How does a binder grip a surface where acidic side chains lie among aromatic rings? Rings are generally favorable to cover, while carboxylates are costly to take out of water unless they find a partner. This site on a bacterial UBP-type domain-containing protein presents that mixture to a nanobody.

Target sequence: MLNERCIHIKALATMKHPKRRECEECVQIGAEWVHLRTCQECGGTRCCDSSPRKHASKHARATKHPVIASAGPGERWLYCYPDDAFAEY

Starting nanobody sequence: EVQLVESGGRLVRTGGSLRLSCAASGRTSNIKVMGWFRQAPGKEREVVAAIFRSNGNTWHADFVKGRFTISRDNAKNTVYLQMNSLKPEDTAVYYCAAKDDFDPLRNYDYWGQGTQVTVSS

The predicted pose of the binder on its target:
Amino acid sequence: MLNERCIHIKALATMKHPKRRECEECVQIGAEWVHLRTCQECGGTRCCDSSPRKHASKHARATKHPVIASAGPGERWLYCYPDDAFAEY
Amino acid sequence: EVQLVESGGRLVRTGGSLRLSCAASGRTSNIKVMGWFRQAPGKEREVVAAIFRSNGNTWHADFVKGRFTISRDNAKNTVYLQMNSLKPEDTAVYYCAAKDDFDPLRNYDYWGQGTQVTVSS
């Protein structure tokens, strides 16, 4: 069942896309990533929780920005951290 | 490393029910999502159901909606798939999978070896 009741996902008017297909924090320290996520509040692109550094979830915890979108090719989904909600678009 | 062991697959008649189990062991603390996939001979592997570890939210594919239910027992690090109203087209090898990230549909990190479910007419 899709979580259509998540107000954070419903509040998104437009999608933010990655400016570059890289984790902005990993490149500063020479680290590697597995997959990328783009914060729908600030637009930054960071590495996923399968990555060693887990920058996307750390950013969400620090800033309380609620929603990320996958930056993977052909992937059209959102995840909301506070509601643990997943949605395709 | 995470190890996943499925059990419970067997032969059942059309309309029957079956419960699959998947026990997770090893370094399970980072797991965010667990799910069930199936693969029939000559077909691509497809997601059946998934469950988020933190709050127990579930996702089920449309083709099993109302018939299959994923559930969990966090104390045993185990997830279940209750399969009701089984049809011959549900015949497949069923795989348990887990991942350290939040996409329930793809790119799972850990996989079991599978358990065979066969639904006869």

Numbering runs sequentially along each chain, with no antibody scheme. At the start, the binder's CDR1 pairs Lys32 with target Asp49, CDR2 gathers around target Asp84, and CDR3 lies across target Trp77, Tyr79 and Phe86 and the charged residues nearby.

Each design edits the parent, meaning the best variant so far, and is ranked against it. Every structure and outcome reflects a prediction model's view of the interface, with nothing measured in a lab.

## Design 1: R106G

What happens when R106G removes a side chain from CDR3?

Predicted affinity is far lower. In the parent, binder Arg106 rests against target Glu75 and forms a salt bridge with target Glu88. The variant cannot be placed reliably, but glycine presumably leaves these acids without a positive partner and also loosens the loop.

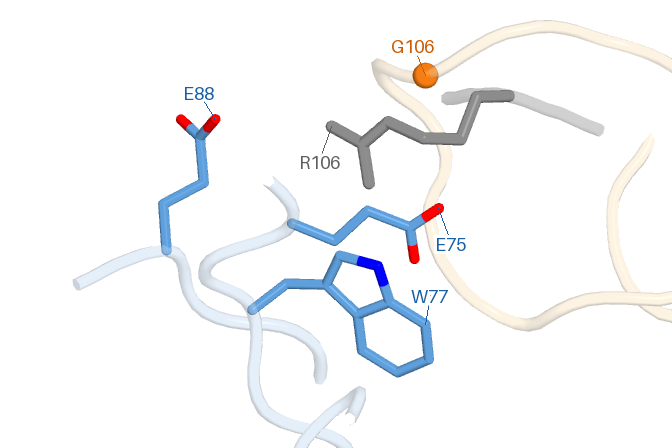
R106G near target Glu75, Trp77 and Glu88, with the old side chain in gray, the new residue in orange and target residues in blue. In every panel, a dashed line is a polar contact in that particular model; the discussion ignores those that don't recur across predictions.

## Design 2: D101Q+F102R

How does CDR3 respond to D101Q+F102R, which neutralizes an acid and trades a ring for a positive charge?

The modelled interface deteriorates sharply. The parent's Asp101 forms a salt bridge with target Arg37 and touches Cys48 and the like-charged Asp49, while binder Phe102 lies against target Asp49, Tyr79 and Tyr81. No dependable pose emerges, and the loss cannot be assigned to either edit alone.

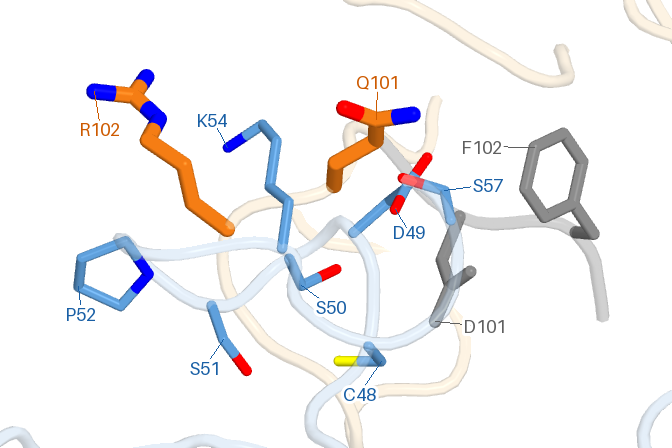
D101Q+F102R laid onto the parent's pose, near target Cys48, Asp49 and Ser50.

## Design 3: P104S

What does P104S do by placing a small polar residue in the middle of CDR3?

It makes predicted binding much weaker and the pose uncertain. Binder Pro104 sits against target Phe86. Proline both restrains the backbone and offers a nonpolar ring to an aromatic partner, and serine probably does neither job well.

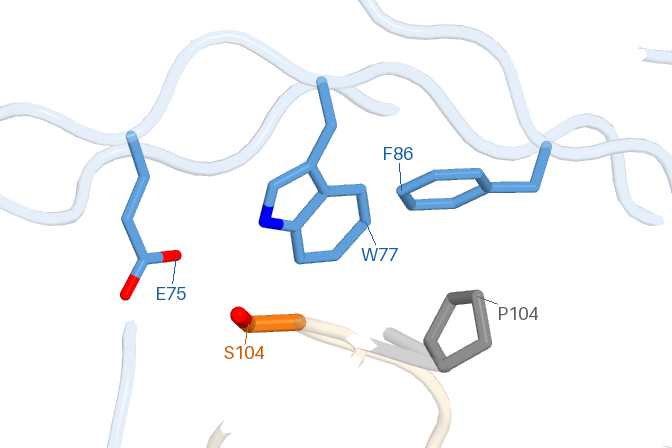
P104S laid onto the parent's pose, with target Glu75, Trp77 and Phe86.

## Design 4: D103V

Which way does D103V, a change from acidic to hydrophobic in CDR3, move the prediction?

Predicted affinity comes out far lower. The parent's Asp103 lies near the like charge of target Glu75, but it also touches and hydrogen bonds to target Trp77. With valine there is no trustworthy pose. Any relief from repulsion seems outweighed, perhaps because the loop's shape depends on aspartate.

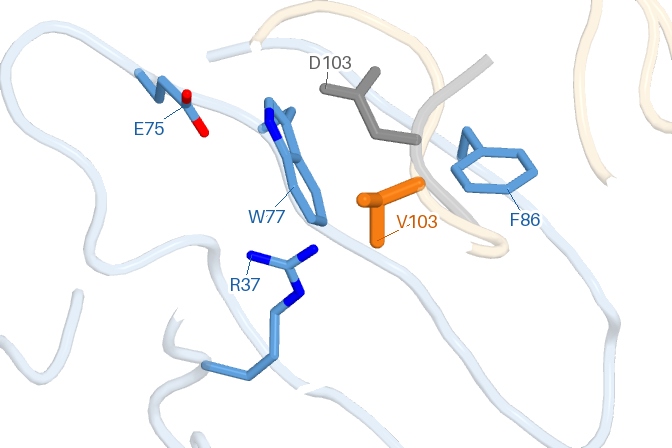
D103V among target Arg37, Glu75, Trp77 and Phe86.

## Design 5: F102P

What follows when F102P puts another proline into CDR3?

Predicted binding is weaker. The edit removes the binder ring that covers target Asp49, Tyr79 and Tyr81. Proline's own contacts are unresolved, though it may reach the tyrosines poorly or bend the backbone unfavorably.

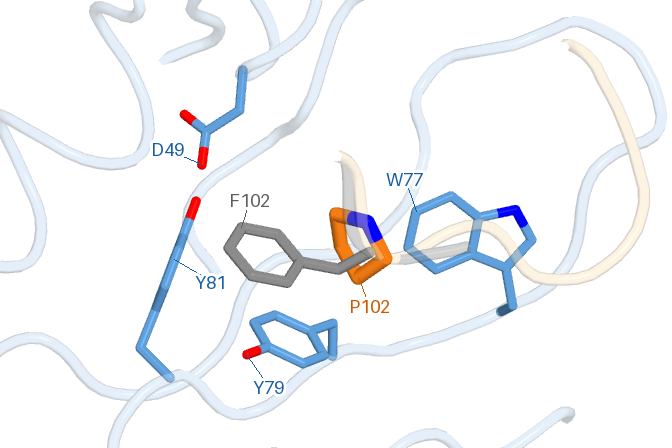
F102P beside target Asp49, Trp77, Tyr79 and Tyr81.

## Design 6: S54R

How does S54R fare, with a long basic side chain replacing a short one in CDR2?

The modelled interface improves, and S54R is carried forward. Binder Ser54 hydrogen bonds to target Asp84. Arg54 instead lies against Asp84 and hydrogen bonds to the backbone of target Tyr81 and Pro82, in a short helix. Its reach and positive charge plausibly suit these carbonyls and their acidic surroundings.

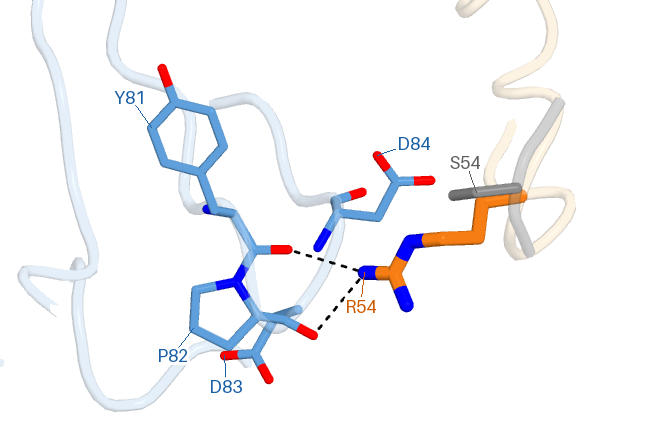
S54R with target Tyr81, Pro82, Asp83 and Asp84.

## Design 7: D101K

What comes of reversing a CDR3 charge with D101K?

Predicted affinity is far lower than the new parent's. Although binder Asp101 sits close to acidic target Asp49, its salt bridge is with target Arg37. Lysine gives no reliable pose and would be expected to repel that arginine, which suggests that the direct partner matters more than the neighboring acid.

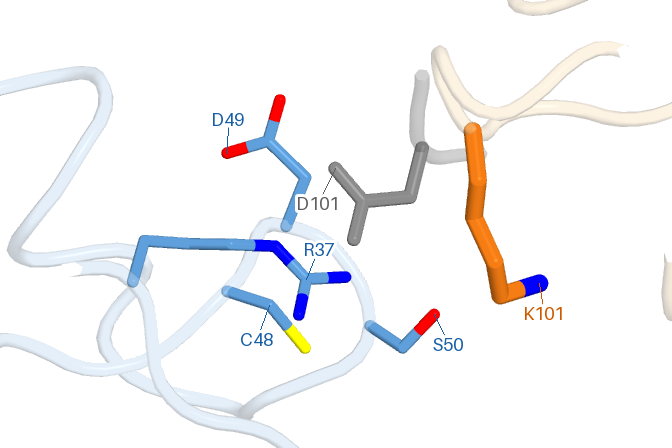
D101K near target Arg37, Cys48, Asp49 and Ser50.

## Design 8: D100N+F102I

In CDR3, D100N+F102I turns an acid into an amide and a ring into a branched chain. What is the result?

Predicted binding is stronger, so both edits join the parent. Binder Asp100 only grazes target Asp49 and Ser50, and Asn100 has no consistent contact. Binder Ile102 rests on target Trp77 and Tyr79, whereas Phe102 meets Asp49, Tyr79 and Tyr81.

Elsewhere in the binder, Arg54 gains a salt bridge with target Asp84, Trp59 settles against target Phe86, and Asp101 gains a hydrogen bond to the target's Ser50 backbone. In exchange, Asn55 loses a backbone hydrogen bond to target Asp84, Asp101 leaves target Cys48, and Asp103 loses its hydrogen bond to target Trp77. Less repulsion or a better hydrophobic fit could explain the gain, but neither edit is tested alone.

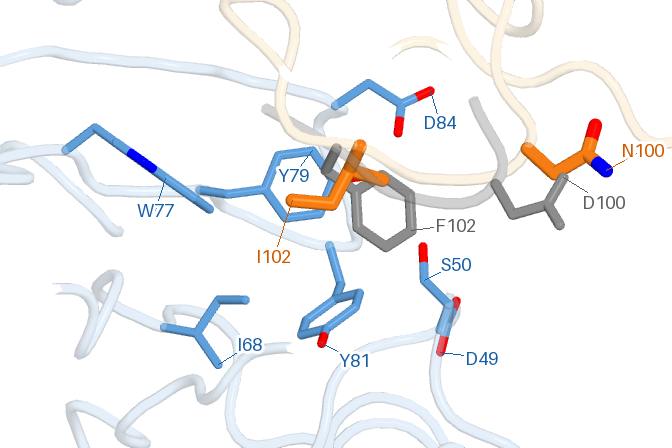
D100N+F102I with target residues including Asp49, Ser50, Trp77 and Tyr79.

## Design 9: D101H

How does an imidazole ring serve in CDR3, as in D101H?

The modelled interface deteriorates greatly. In this parent, Asp101 pairs with target Arg37 and hydrogen bonds to target Ser50 and the backbone of Asp49 and Ser50. The histidine variant has no settled placement. Being larger and mostly neutral, histidine probably cannot reproduce that network.

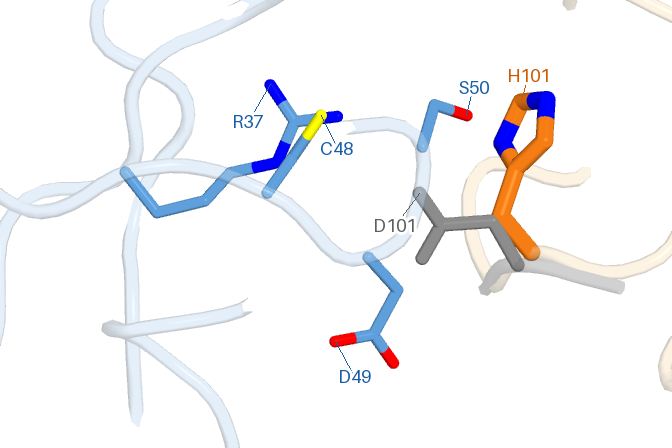
D101H beside target Arg37, Cys48, Asp49 and Ser50.

## Design 10: N57R

What does another arginine in CDR2, N57R, bring?

It brings lower predicted affinity. Binder Asn57 hydrogen bonds to the backbone of target Asp83 and Asp84. Arg57 gives up those bonds, touching target Ala85 and reaching the backbone of target Glu4. The long side chain appears to overshoot a spot that the short amide fits.

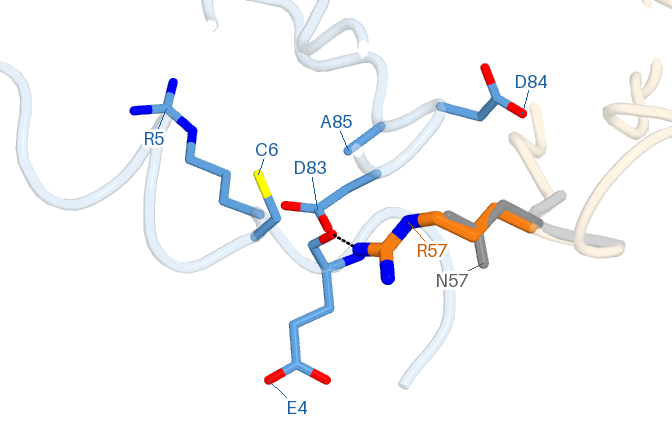
N57R with target residues including Glu4, Asp83, Asp84 and Ala85.

## Design 11: I102V+L105F

Where does I102V+L105F rank, shrinking one hydrophobic CDR3 residue and enlarging another?

Predicted binding is much weaker. Binder Val102 still meets target Trp77 and Tyr79, and binder Phe105 keeps leucine's contacts with target Phe86 and Glu88 while adding Trp77. Binder Arg54 loses its salt bridge with target Asp84. These changes do not readily explain so large a drop, or show which edit causes it.

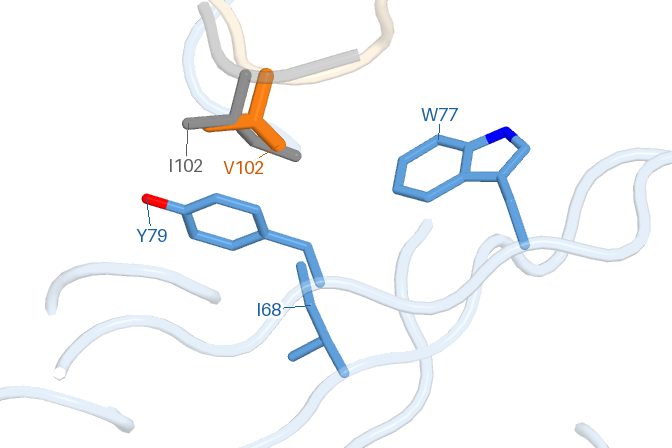
The I102V edit near target Ile68, Trp77 and Tyr79.

## Design 12: F52M+D103S

What if F52M+D103S puts a flexible chain in CDR2 and a small neutral residue in CDR3?

The modelled interface deteriorates severely, leaving the pose in doubt. The parent's Phe52 nestles against target Tyr79, Asp84 and Phe86, and its Asp103 touches target Trp77 near Glu75. Methionine may match the rings less well, or serine may unsettle the loop, but the effects cannot be separated.

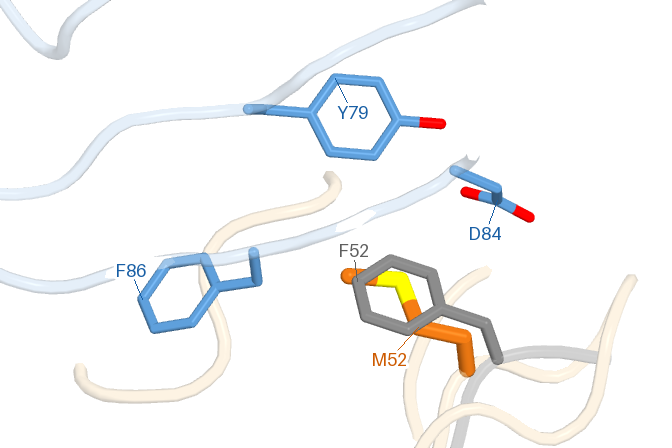
The F52M edit among target Tyr79, Asp84 and Phe86.

## Design 13: W59Y+D101S

How does W59Y+D101S fare, with a smaller aromatic in CDR2 and a hydroxyl replacing an acid in CDR3?

Predicted affinity is far lower, with no dependable pose. Binder Trp59 lies on target Phe86 and hydrogen bonds to Glu88, a span that tyrosine might not match. Serine lacks the charge that binder Asp101 offers target Arg37. That loss could be enough, so the effect of W59Y remains unknown.

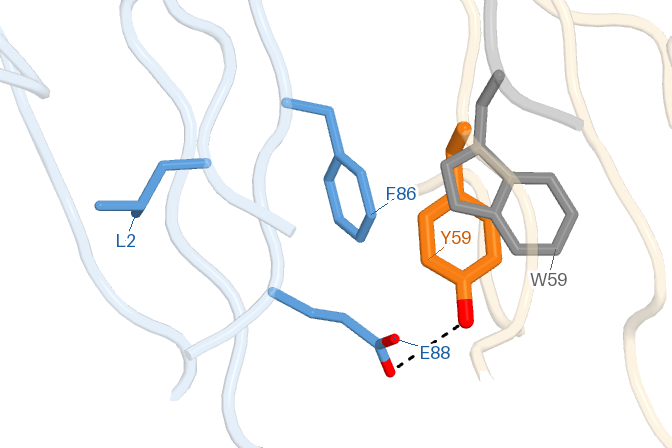
The W59Y edit with target Leu2, Phe86 and Glu88.

## Design 14: P104S

What does P104S do now that the parent carries S54R+D100N+F102I?

Predicted binding is again much weaker. Binder Pro104 still rests on target Phe86 in the parent, and the serine variant again cannot be positioned with confidence. The preference for proline seems to survive changes nearby in CDR3.

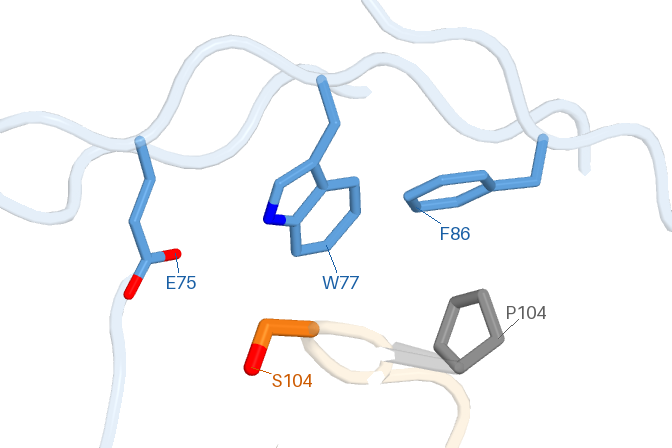
P104S laid onto the parent's pose, beside target Glu75, Trp77 and Phe86.

## Design 15: P104F

And what of an aromatic ring at the same position, P104F?

The modelled interface deteriorates by a wide margin. Phenylalanine could in principle take over proline's contact with target Phe86, yet no clear pose results. Taken with serine, this suggests that proline's compact shape or backbone restraint matters more than hydrophobicity alone.

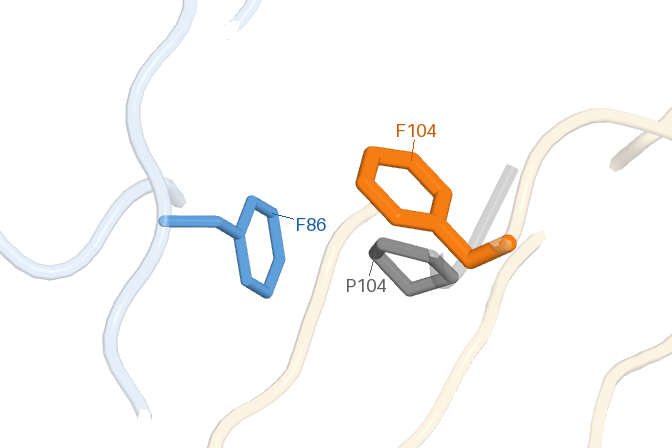
P104F next to target Phe86.

## Design 16: D101F

How does the prediction change when D101F adds a large nonpolar group to CDR3?

Predicted affinity is much lower, and the binder's placement is uncertain. A phenyl ring can replace neither aspartate's salt bridge with target Arg37 nor its side-chain hydrogen bonds around target Ser50. It may also crowd that loop.

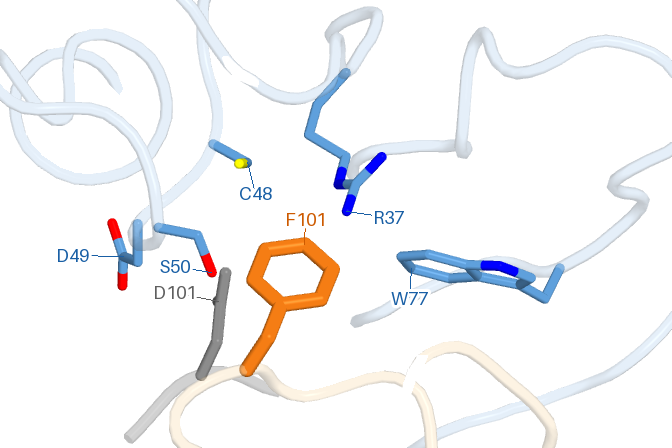
D101F with target Arg37, Cys48, Asp49, Ser50 and Trp77.

## Design 17: D101I

What about D101I, a smaller, branched hydrophobic residue there?

Predicted binding is far weaker, again without a reliable pose. Isoleucine has no polar group for target Arg37 or the backbone of Asp49 and Ser50. The missing carboxylate, common to every replacement of binder Asp101, is a likelier cause than bulk.

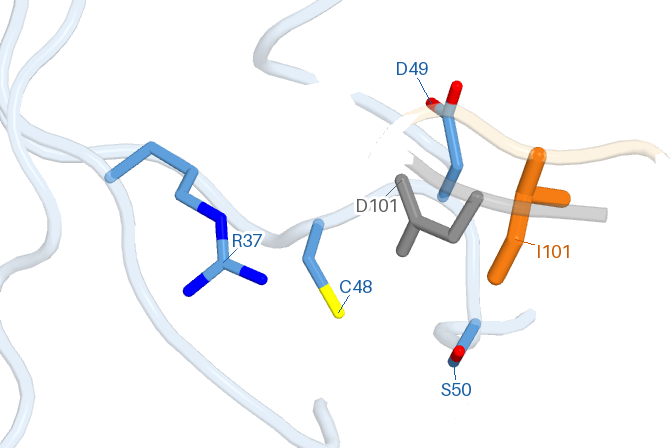
D101I near target Arg37, Cys48, Asp49 and Ser50.

## Design 18: N107L

Late in CDR3, N107L swaps an amide for a hydrocarbon of similar size. How does it rank?

The modelled interface deteriorates substantially. Binder Leu107 touches target His35, just as Asn107 does. Binder Asp103 regains its hydrogen bond to target Trp77, while binder Trp59 slips off target Phe86. The position may prefer a polar residue, but the contacts leave the size of the loss unexplained.

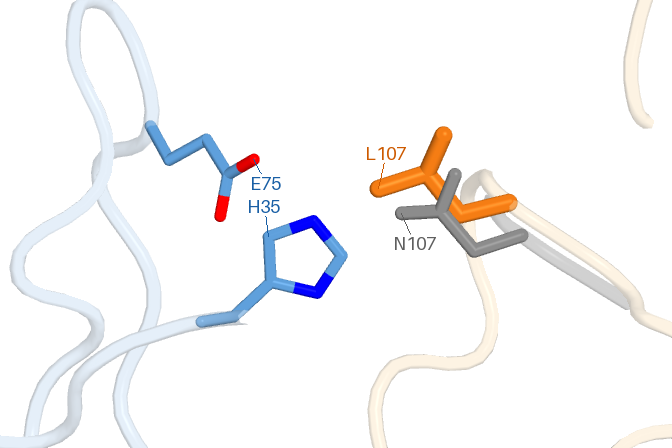
N107L beside target His35 and Glu75.

## Design 19: N55K

What happens when N55K places a lysine beside Arg54 in CDR2?

Predicted affinity is far higher, and the edit is kept. Binder Asn55 hydrogen bonds to the backbone of target Asp83 and touches Asp84. Lys55 bonds to the backbone of target Pro82, lies along Asp83 and Asp84, and makes a backbone hydrogen bond to Asp84. Binder Arg54 trades its salt bridge with target Asp84 for a backbone hydrogen bond. The gain plausibly reflects a closer fit and more positive charge beside these acids, even though lysine forms no salt bridge.

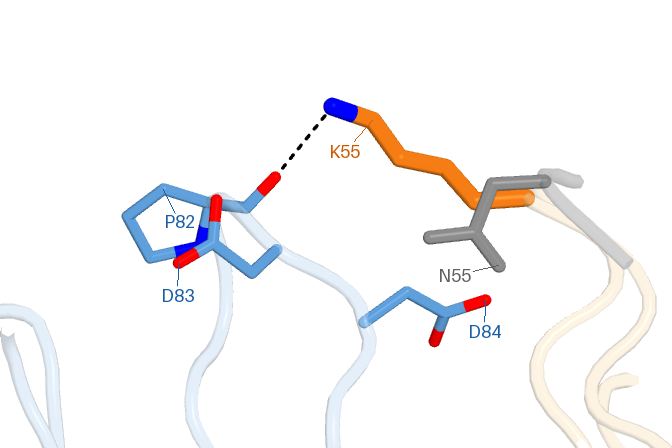
N55K with target Pro82, Asp83 and Asp84.

## What the predictions favor

The best design overall carries S54R+N55K+D100N+F102I. Its interface is modelled with confidence, and its predicted binding is far stronger than that of the start.

Final nanobody sequence: EVQLVESGGRLVRTGGSLRLSCAASGRTSNIKVMGWFRQAPGKEREVVAAIFRRKGNTWHADFVKGRFTISRDNAKNTVYLQMNSLKPEDTAVYYCAAKNDIDPLRNYDYWGQGTQVTVSS

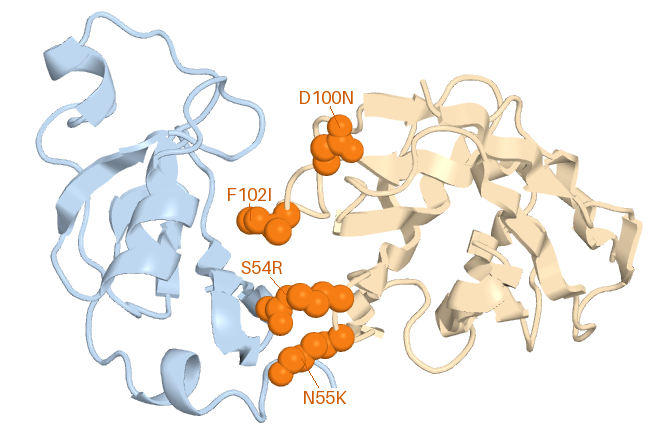
The whole final complex, with the target in pale blue, the binder in pale orange and the side chains of S54R+N55K+D100N+F102I as orange spheres.

In CDR3, the predictions favor a short acid at 101, facing target Arg37 and the loop at Asp49 and Ser50, and proline at 104, against target Phe86. They also favor keeping binder Asp103 by target Trp77 and binder Asn107 by target His35. Position 106 suits arginine, which pairs with target Glu88 at the start and Glu75 in the final model. Binder Ile102, over target Trp77 and Tyr79, is favored together with neutral Asn100.

In CDR2, the predictions favor long basic side chains at 54 and 55, along target Tyr81 to Asp84, and a short amide at 57. Binder Phe52, Trp59 and CDR3's Leu105 cover target Phe86 and are reasonable to keep, although each is edited only in combination. Binder Lys32 retains its salt bridge with target Asp49 but is never varied.

The predictions disfavor replacing binder Asp101 or Asp103 merely because a target acid lies nearby, substituting Pro104, or stripping the side chain from Arg106. Added positive charge depends on placement: it raises predicted affinity at binder positions 54 and 55, and lowers it at 57 and 101.